# A minibinder against a cyanobacterial L,D-transpeptidase

The binder covers a surface made mostly of loops on an L,D-transpeptidase from Cyanobacteriota. One patch presents a proline and an isoleucine, and another combines a tryptophan with glycine, glutamine and histidine.

Target sequence: MAVLLLGVEGSGMGGTPKPDDLPTTLYQTAKPTRSKLVRAVDSQYHLLVDLSDRRVYLYEGKKQKKSYPVSIGQPGWETPTGSFKVTRMDEHPVWQQPITGVIVHPGMANPLGDRWIGFWTDGSSYIGFHGTPDEAQVGLAISHGCLRMRNSDIRQIYDLVGIGTPVKVQK

Starting binder, 68 residues: MKFSDYSKKKQRIVFKQLLDYEEWKWFEKNPEENHKLLAAYIEELLKKGYSYEEIQEKSREFVRELKK

The first patch comprises target Trp95, Gln97, Pro98 and Ile99, and the second comprises target Gln74, Gly76, Trp77 and His144. Below, residues belong to the binder unless marked as the target's. Each mutant is made from, and compared with, the template: the best design so far. All structures and binding changes here are computed predictions, not observations.

## 1. Positions 16, 17 and 42

Swapping lysine 16 to alanine, glutamine 17 to lysine and isoleucine 42 to lysine gives a predicted loss. In the template, Lys16 lies against target Trp77 and Gln17 against target Pro98, while Ile42 grazes target Ile99. The mutant cannot be placed reliably, so lost packing is only a possible cause.

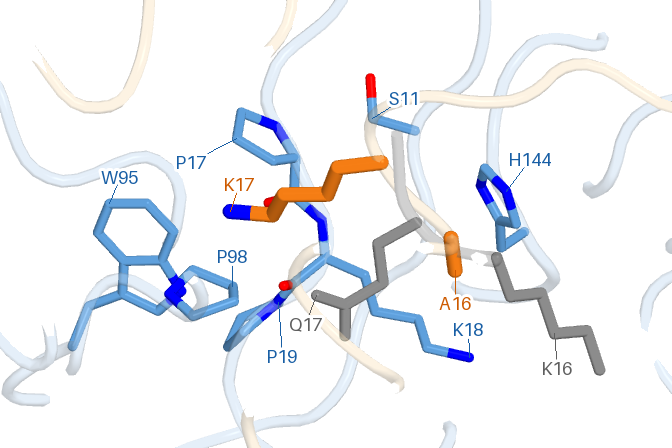
Glutamine 17 to lysine and lysine 16 to alanine, overlaid on the template's pose, with old side chains gray, new ones orange and target residues, including Pro98 and His144, blue. Throughout, dashed lines are the polar contacts of just the one model drawn; only those that persist from model to model count as bonds in the text.

## 2. Positions 10, 19 and 60

With lysine 10 to serine, leucine 19 to isoleucine and arginine 60 to methionine, the mutant ranks lower. Of the original three, only Leu19 has a steady contact, a backbone hydrogen bond to target His144. Isoleucine branches nearer the backbone and might disturb this loop, but the new pose is too uncertain to tell.

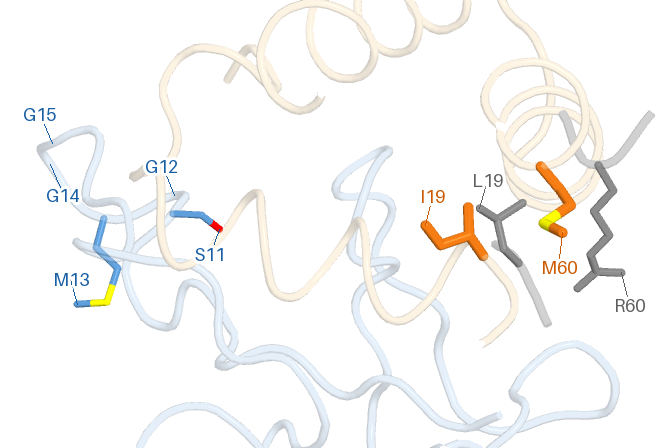
Leucine 19 to isoleucine and arginine 60 to methionine, with target Ser11 through Gly15.

## 3. Positions 19, 20 and 52

Leucine 19 to aspartate, aspartate 20 to asparagine and tyrosine 52 to valine together underperform in silico. No dependable pose emerges. Tyr52 spans target Trp95, Gln97, Pro98 and Ile99 in the template, a reach that valine probably cannot match.

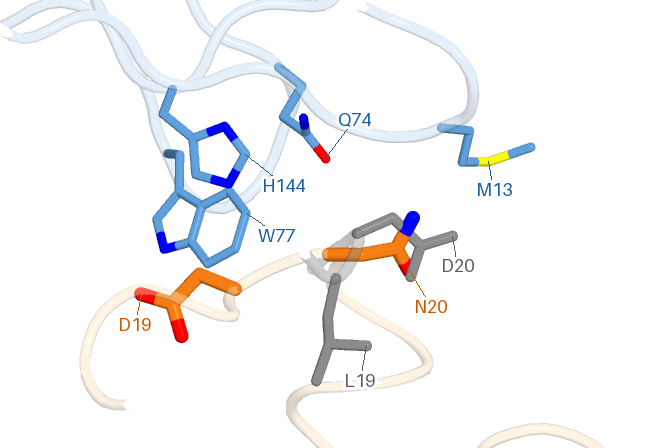
Leucine 19 to aspartate and aspartate 20 to asparagine, overlaid on the template's pose, with target Gln74, Trp77 and His144.

## 4. Positions 6, 21 and 39

Tyrosine 6 to arginine, tyrosine 21 to proline and alanine 39 to leucine bring a predicted gain, and this mutant becomes the template. Arg6 keeps the hydrogen bond to the backbone of target Pro98 but loses the packing there. Pro21 trades a backbone bond to target Gln74 for packing, and still covers target Gly76 and Trp77. Leu39 makes no lasting contact.

As the pose shifts, the Gln17 backbone bonds to target His144 and Ile42 meets target Ile99. Proline may stiffen the start of helix 2, though no swap is tested alone.

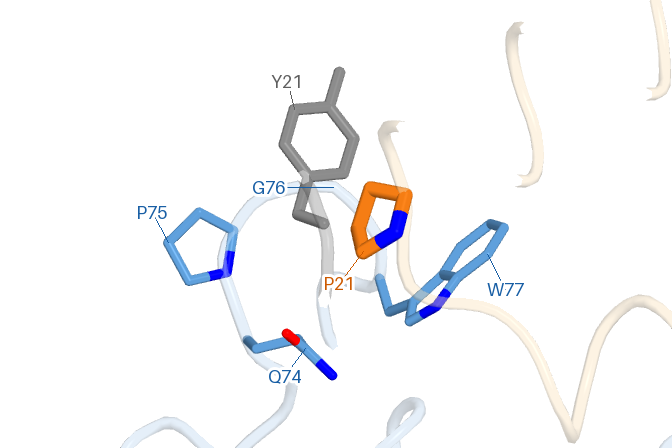
Tyrosine 21 to proline, with target Gln74 through Trp77.

## 5. Positions 17 and 53

The mutant with glutamine 17 to methionine and glutamate 53 to phenylalanine ranks higher, and both swaps carry forward. Met17 retains the backbone bond to target His144 and adds packing against target Leu4 and Pro98. Where Glu53 only brushes target Gln97, Phe53 rests on target Met1 and Pro111.

The added nonpolar contact plausibly helps. The binder also moves: Arg6 bonds to the backbone of target Ile99, Asp20 bonds to target Gln74, and Ile42 loses its packing.

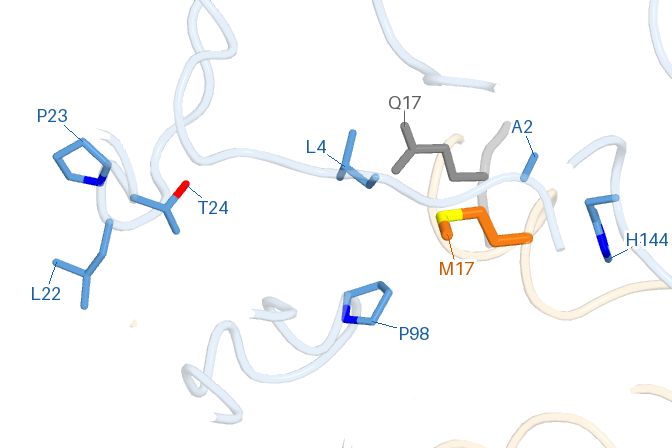
Glutamine 17 to methionine, with target Leu4, Pro98 and His144.

## 6. Positions 1, 10 and 19

Methionine 1 to glutamine, lysine 10 to aspartate and leucine 19 to alanine produce a large predicted loss. Positions 1 and 10 have marginal contacts at most, whereas Ala19 lacks Leu19's backbone bonds to target Trp77 and His144. The Lys16 bond to target His144 and the Asp20 bond to target Gln74 also go. Leucine's side chain may hold the loop in its bonding shape.

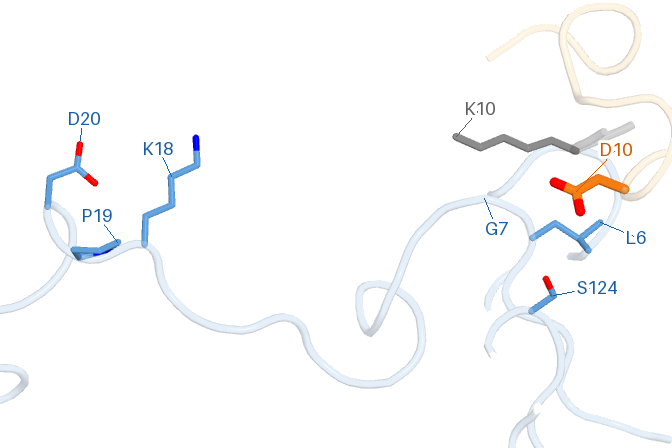
Lysine 10 to aspartate, with target Leu6, Gly7 and Ser124.

## 7. Positions 6 and 14

Changing arginine 6 to lysine and valine 14 to tyrosine leaves the design ranking lower. Lys6 bonds to the backbone of target Pro98 but not target Ile99, perhaps because it lacks arginine's forked tip. Tyr14 adds packing on target Ile99 and Lys9 gains a salt bridge to target Asp122, but Lys16 and Met17 lose their bonds to target His144.

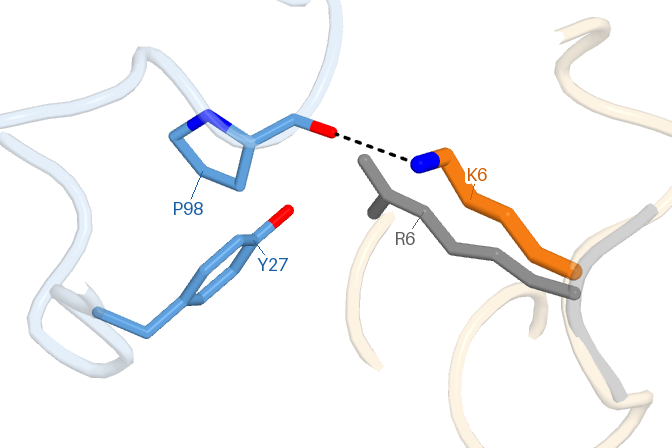
Arginine 6 to lysine, with the template overlaid on the new pose beside target Tyr27 and Pro98.

## 8. Positions 17 and 20

Methionine 17 to tyrosine with aspartate 20 to serine underperforms heavily in silico. The binder adopts a different pose, with Tyr17 against target Trp77 and His144 instead of target Leu4 and Pro98. Ser20 loses the bond to target Gln74. Either the bulky ring or the shorter, uncharged serine could be responsible.

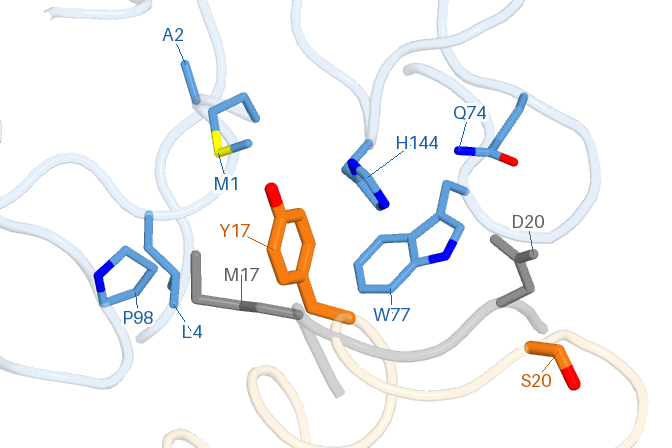
Methionine 17 to tyrosine and aspartate 20 to serine, with target Gln74, Trp77, Pro98 and His144.

## 9. Positions 37 and 43

With leucine 37 to lysine and glutamate 43 to leucine, the mutant outperforms the template in silico and replaces it. Neither helix 3 position steadily touches the target, before or after. The pose shifts, but the contacts do not explain the gain.

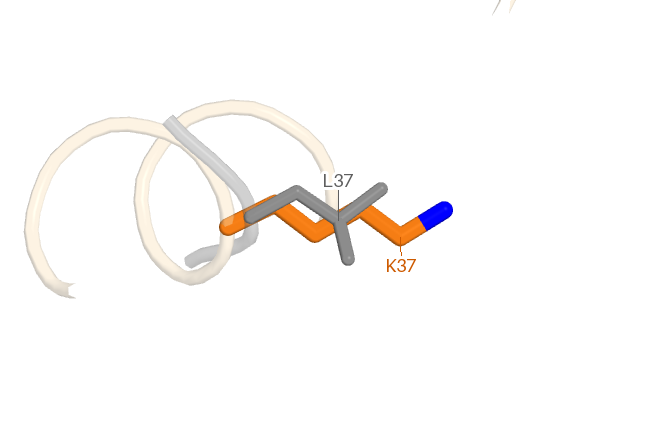
Leucine 37 to lysine, with no target residue near enough to draw.

## 10. Positions 12 and 20

Arginine 12 to leucine plus aspartate 20 to glycine ranks far lower. Position 12 stays off the interface. Gly20 loses the bond to target Gln74, and neighboring Leu19 loses its backbone bond to target Trp77. Glycine probably loosens the loop as well as removing a hydrogen-bond acceptor.

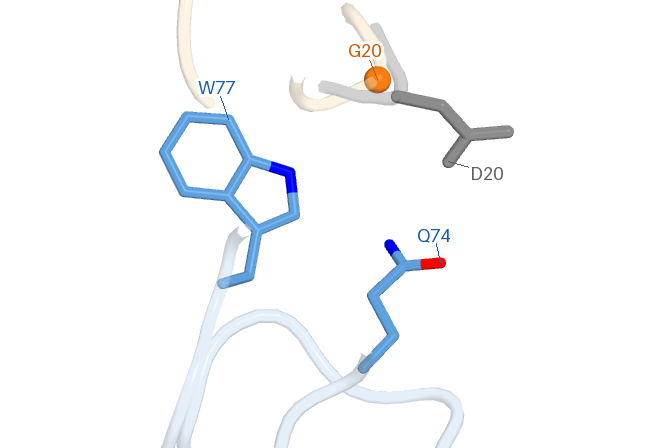
Aspartate 20 to glycine, with target Gln74 and Trp77.

## 11. Positions 13, 20 and 56

Swapping isoleucine 13 to arginine, aspartate 20 to glycine and glutamine 56 to lysine brings a large predicted loss. Arg13 only skims the target, and Lys56 has no steady partner. Gly20 again forfeits the bond to target Gln74, while Arg6 loses its bond to target Ile99 and Lys16 its bond to target His144. The repeat casts suspicion on glycine without isolating it.

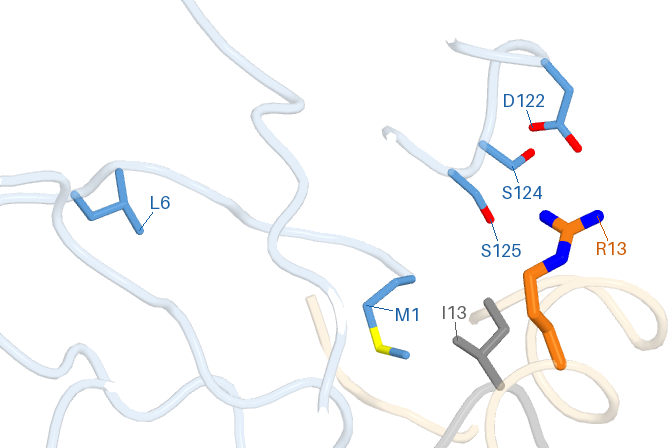
Isoleucine 13 to arginine, with target Asp122, Ser124 and Ser125.

## 12. Positions 46 and 57

Leucine 46 to threonine and glutamate 57 to aspartate leave the ranking about level, so the template stays. Thr46 barely reaches target Ile99, which Leu46 packs against, and position 57 remains out of contact. Ile42 moves onto target Ile99 and may compensate.

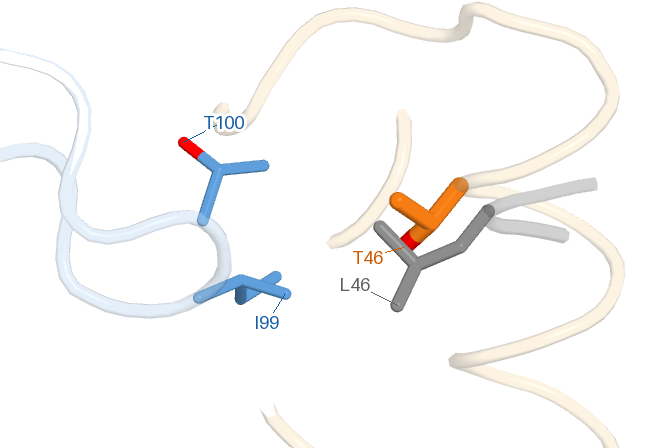
Leucine 46 to threonine, with target Ile99 and Thr100.

## 13. Positions 13 and 15

The mutant carrying isoleucine 13 to arginine and phenylalanine 15 to methionine underperforms by a wide margin in silico. Arg13 gains a hydrogen bond to target Ser125, but Lys16 and Leu19 lose their backbone bonds to target His144, and Leu19 its bond to target Trp77. Neither residue at 15 holds a target contact, so any effect there is probably indirect.

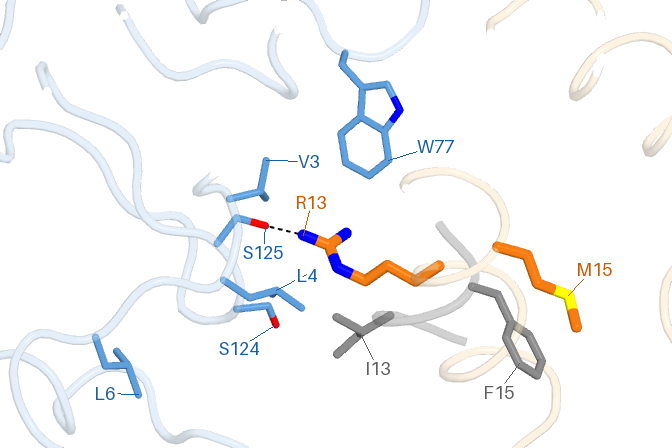
Isoleucine 13 to arginine and phenylalanine 15 to methionine, with target Trp77, Ser124 and Ser125.

## 14. Positions 10, 15 and 57

Lysine 10 to arginine, phenylalanine 15 to methionine and glutamate 57 to aspartate together rank far lower. None of these positions engages the target steadily, and Val14 even gains packing on target Ile99, so contacts offer no explanation. Both Met15 mutants fare poorly, hinting that Phe15 supports the binder's own fold.

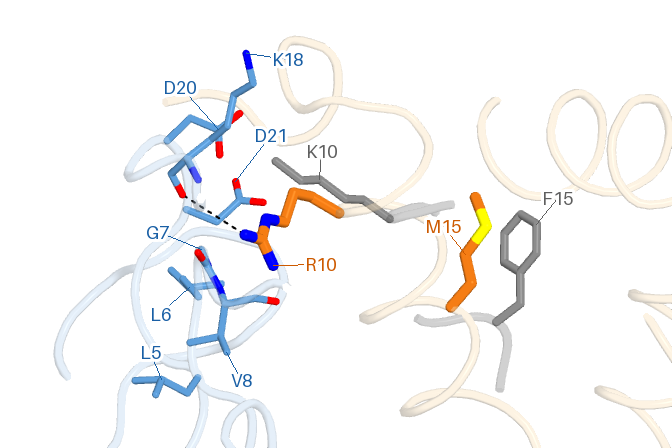
Lysine 10 to arginine and phenylalanine 15 to methionine, with target Leu5 through Val8.

## 15. Positions 3, 16 and 19

For phenylalanine 3 to histidine, lysine 16 to serine and leucine 19 to tyrosine, the predicted loss is large. In the template, Phe3 covers target Ile99, while Lys16 and Leu19 engage target Trp77 and His144. Both patches may suffer at once, though the mutant has no trustworthy pose to confirm it.

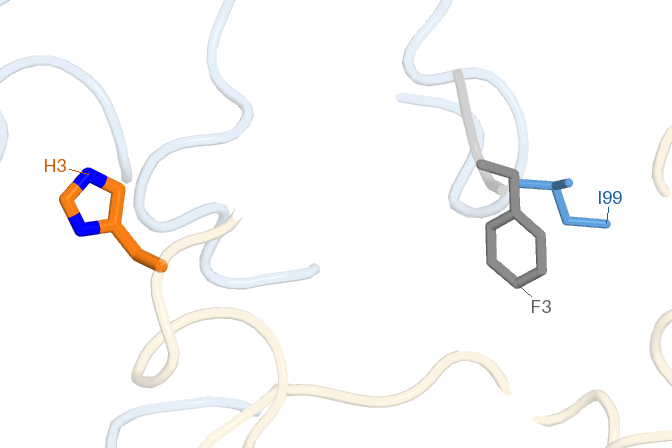
Phenylalanine 3 to histidine, overlaid on the template's pose, with target Ile99.

## 16. Positions 20, 21 and 60

With aspartate 20 to alanine, proline 21 to aspartate and arginine 60 to glutamine, the mutant ranks far lower. Ala20 exchanges the bond to target Gln74 for packing on target Gly76 and Trp77. Asp21 replaces proline's packing with a backbone bond to target Gly76 and sits near target Glu78, where like charges probably repel. Gln60 reaches target Trp77, but Lys16 and Leu19 lose their bonds to target His144.

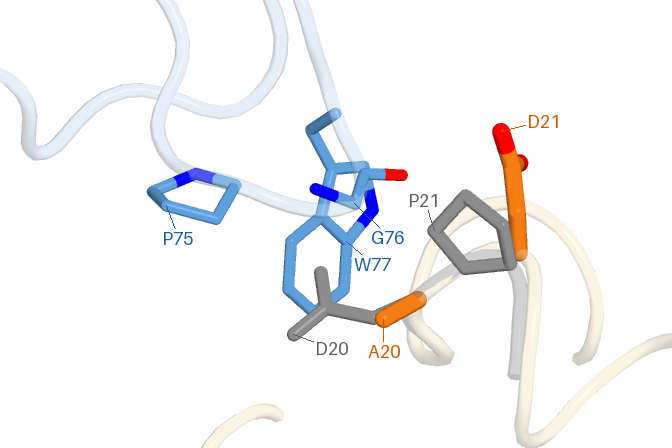
Proline 21 to aspartate and aspartate 20 to alanine, with the template overlaid on the new pose beside target Pro75, Gly76 and Trp77.

## The final design and what the target wants

Mutant 9 is the best overall, ranking far higher than the start, with a confidently predicted interface. It carries Arg6, Met17, Pro21, Lys37, Leu39, Leu43 and Phe53.

Final sequence: MKFSDRSKKKQRIVFKMLLDPEEWKWFEKNPEENHKKLLAYILELLKKGYSYFEIQEKSREFVRELKK

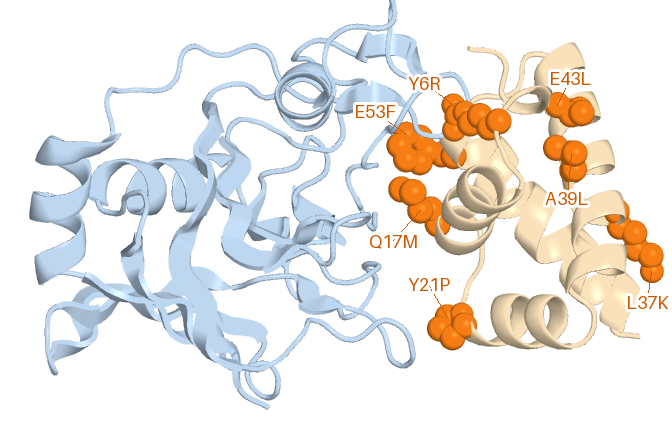
The final complex, with the target pale blue, the binder pale orange and side chains that differ from the start as orange spheres.

At the first patch, the predictions favor a hydrophobic cover. Phe3, Leu18, Leu46, Tyr52 and Ile55 surround target Ile99, while Val14, Met17 and Tyr52 meet target Pro98, and Phe53 extends to target Pro111. Arginine at 6 bonds to the target backbone alongside them. Position 46 appears to tolerate threonine.

At the second patch, they favor a precisely placed backbone, with Lys16, Met17 and Leu19 bonding to target His144 and Leu19 also to target Trp77. Lys16, Pro21 and Trp24 pack around that tryptophan, and aspartate at 20 bonds to target Gln74.

Because the swaps come in groups, individual preferences are inferences. The predictions argue against replacing Phe15, Leu19 or Asp20, placing arginine at 13 or an acid at 21, and gaining peripheral contacts at the expense of the backbone bonds to target His144.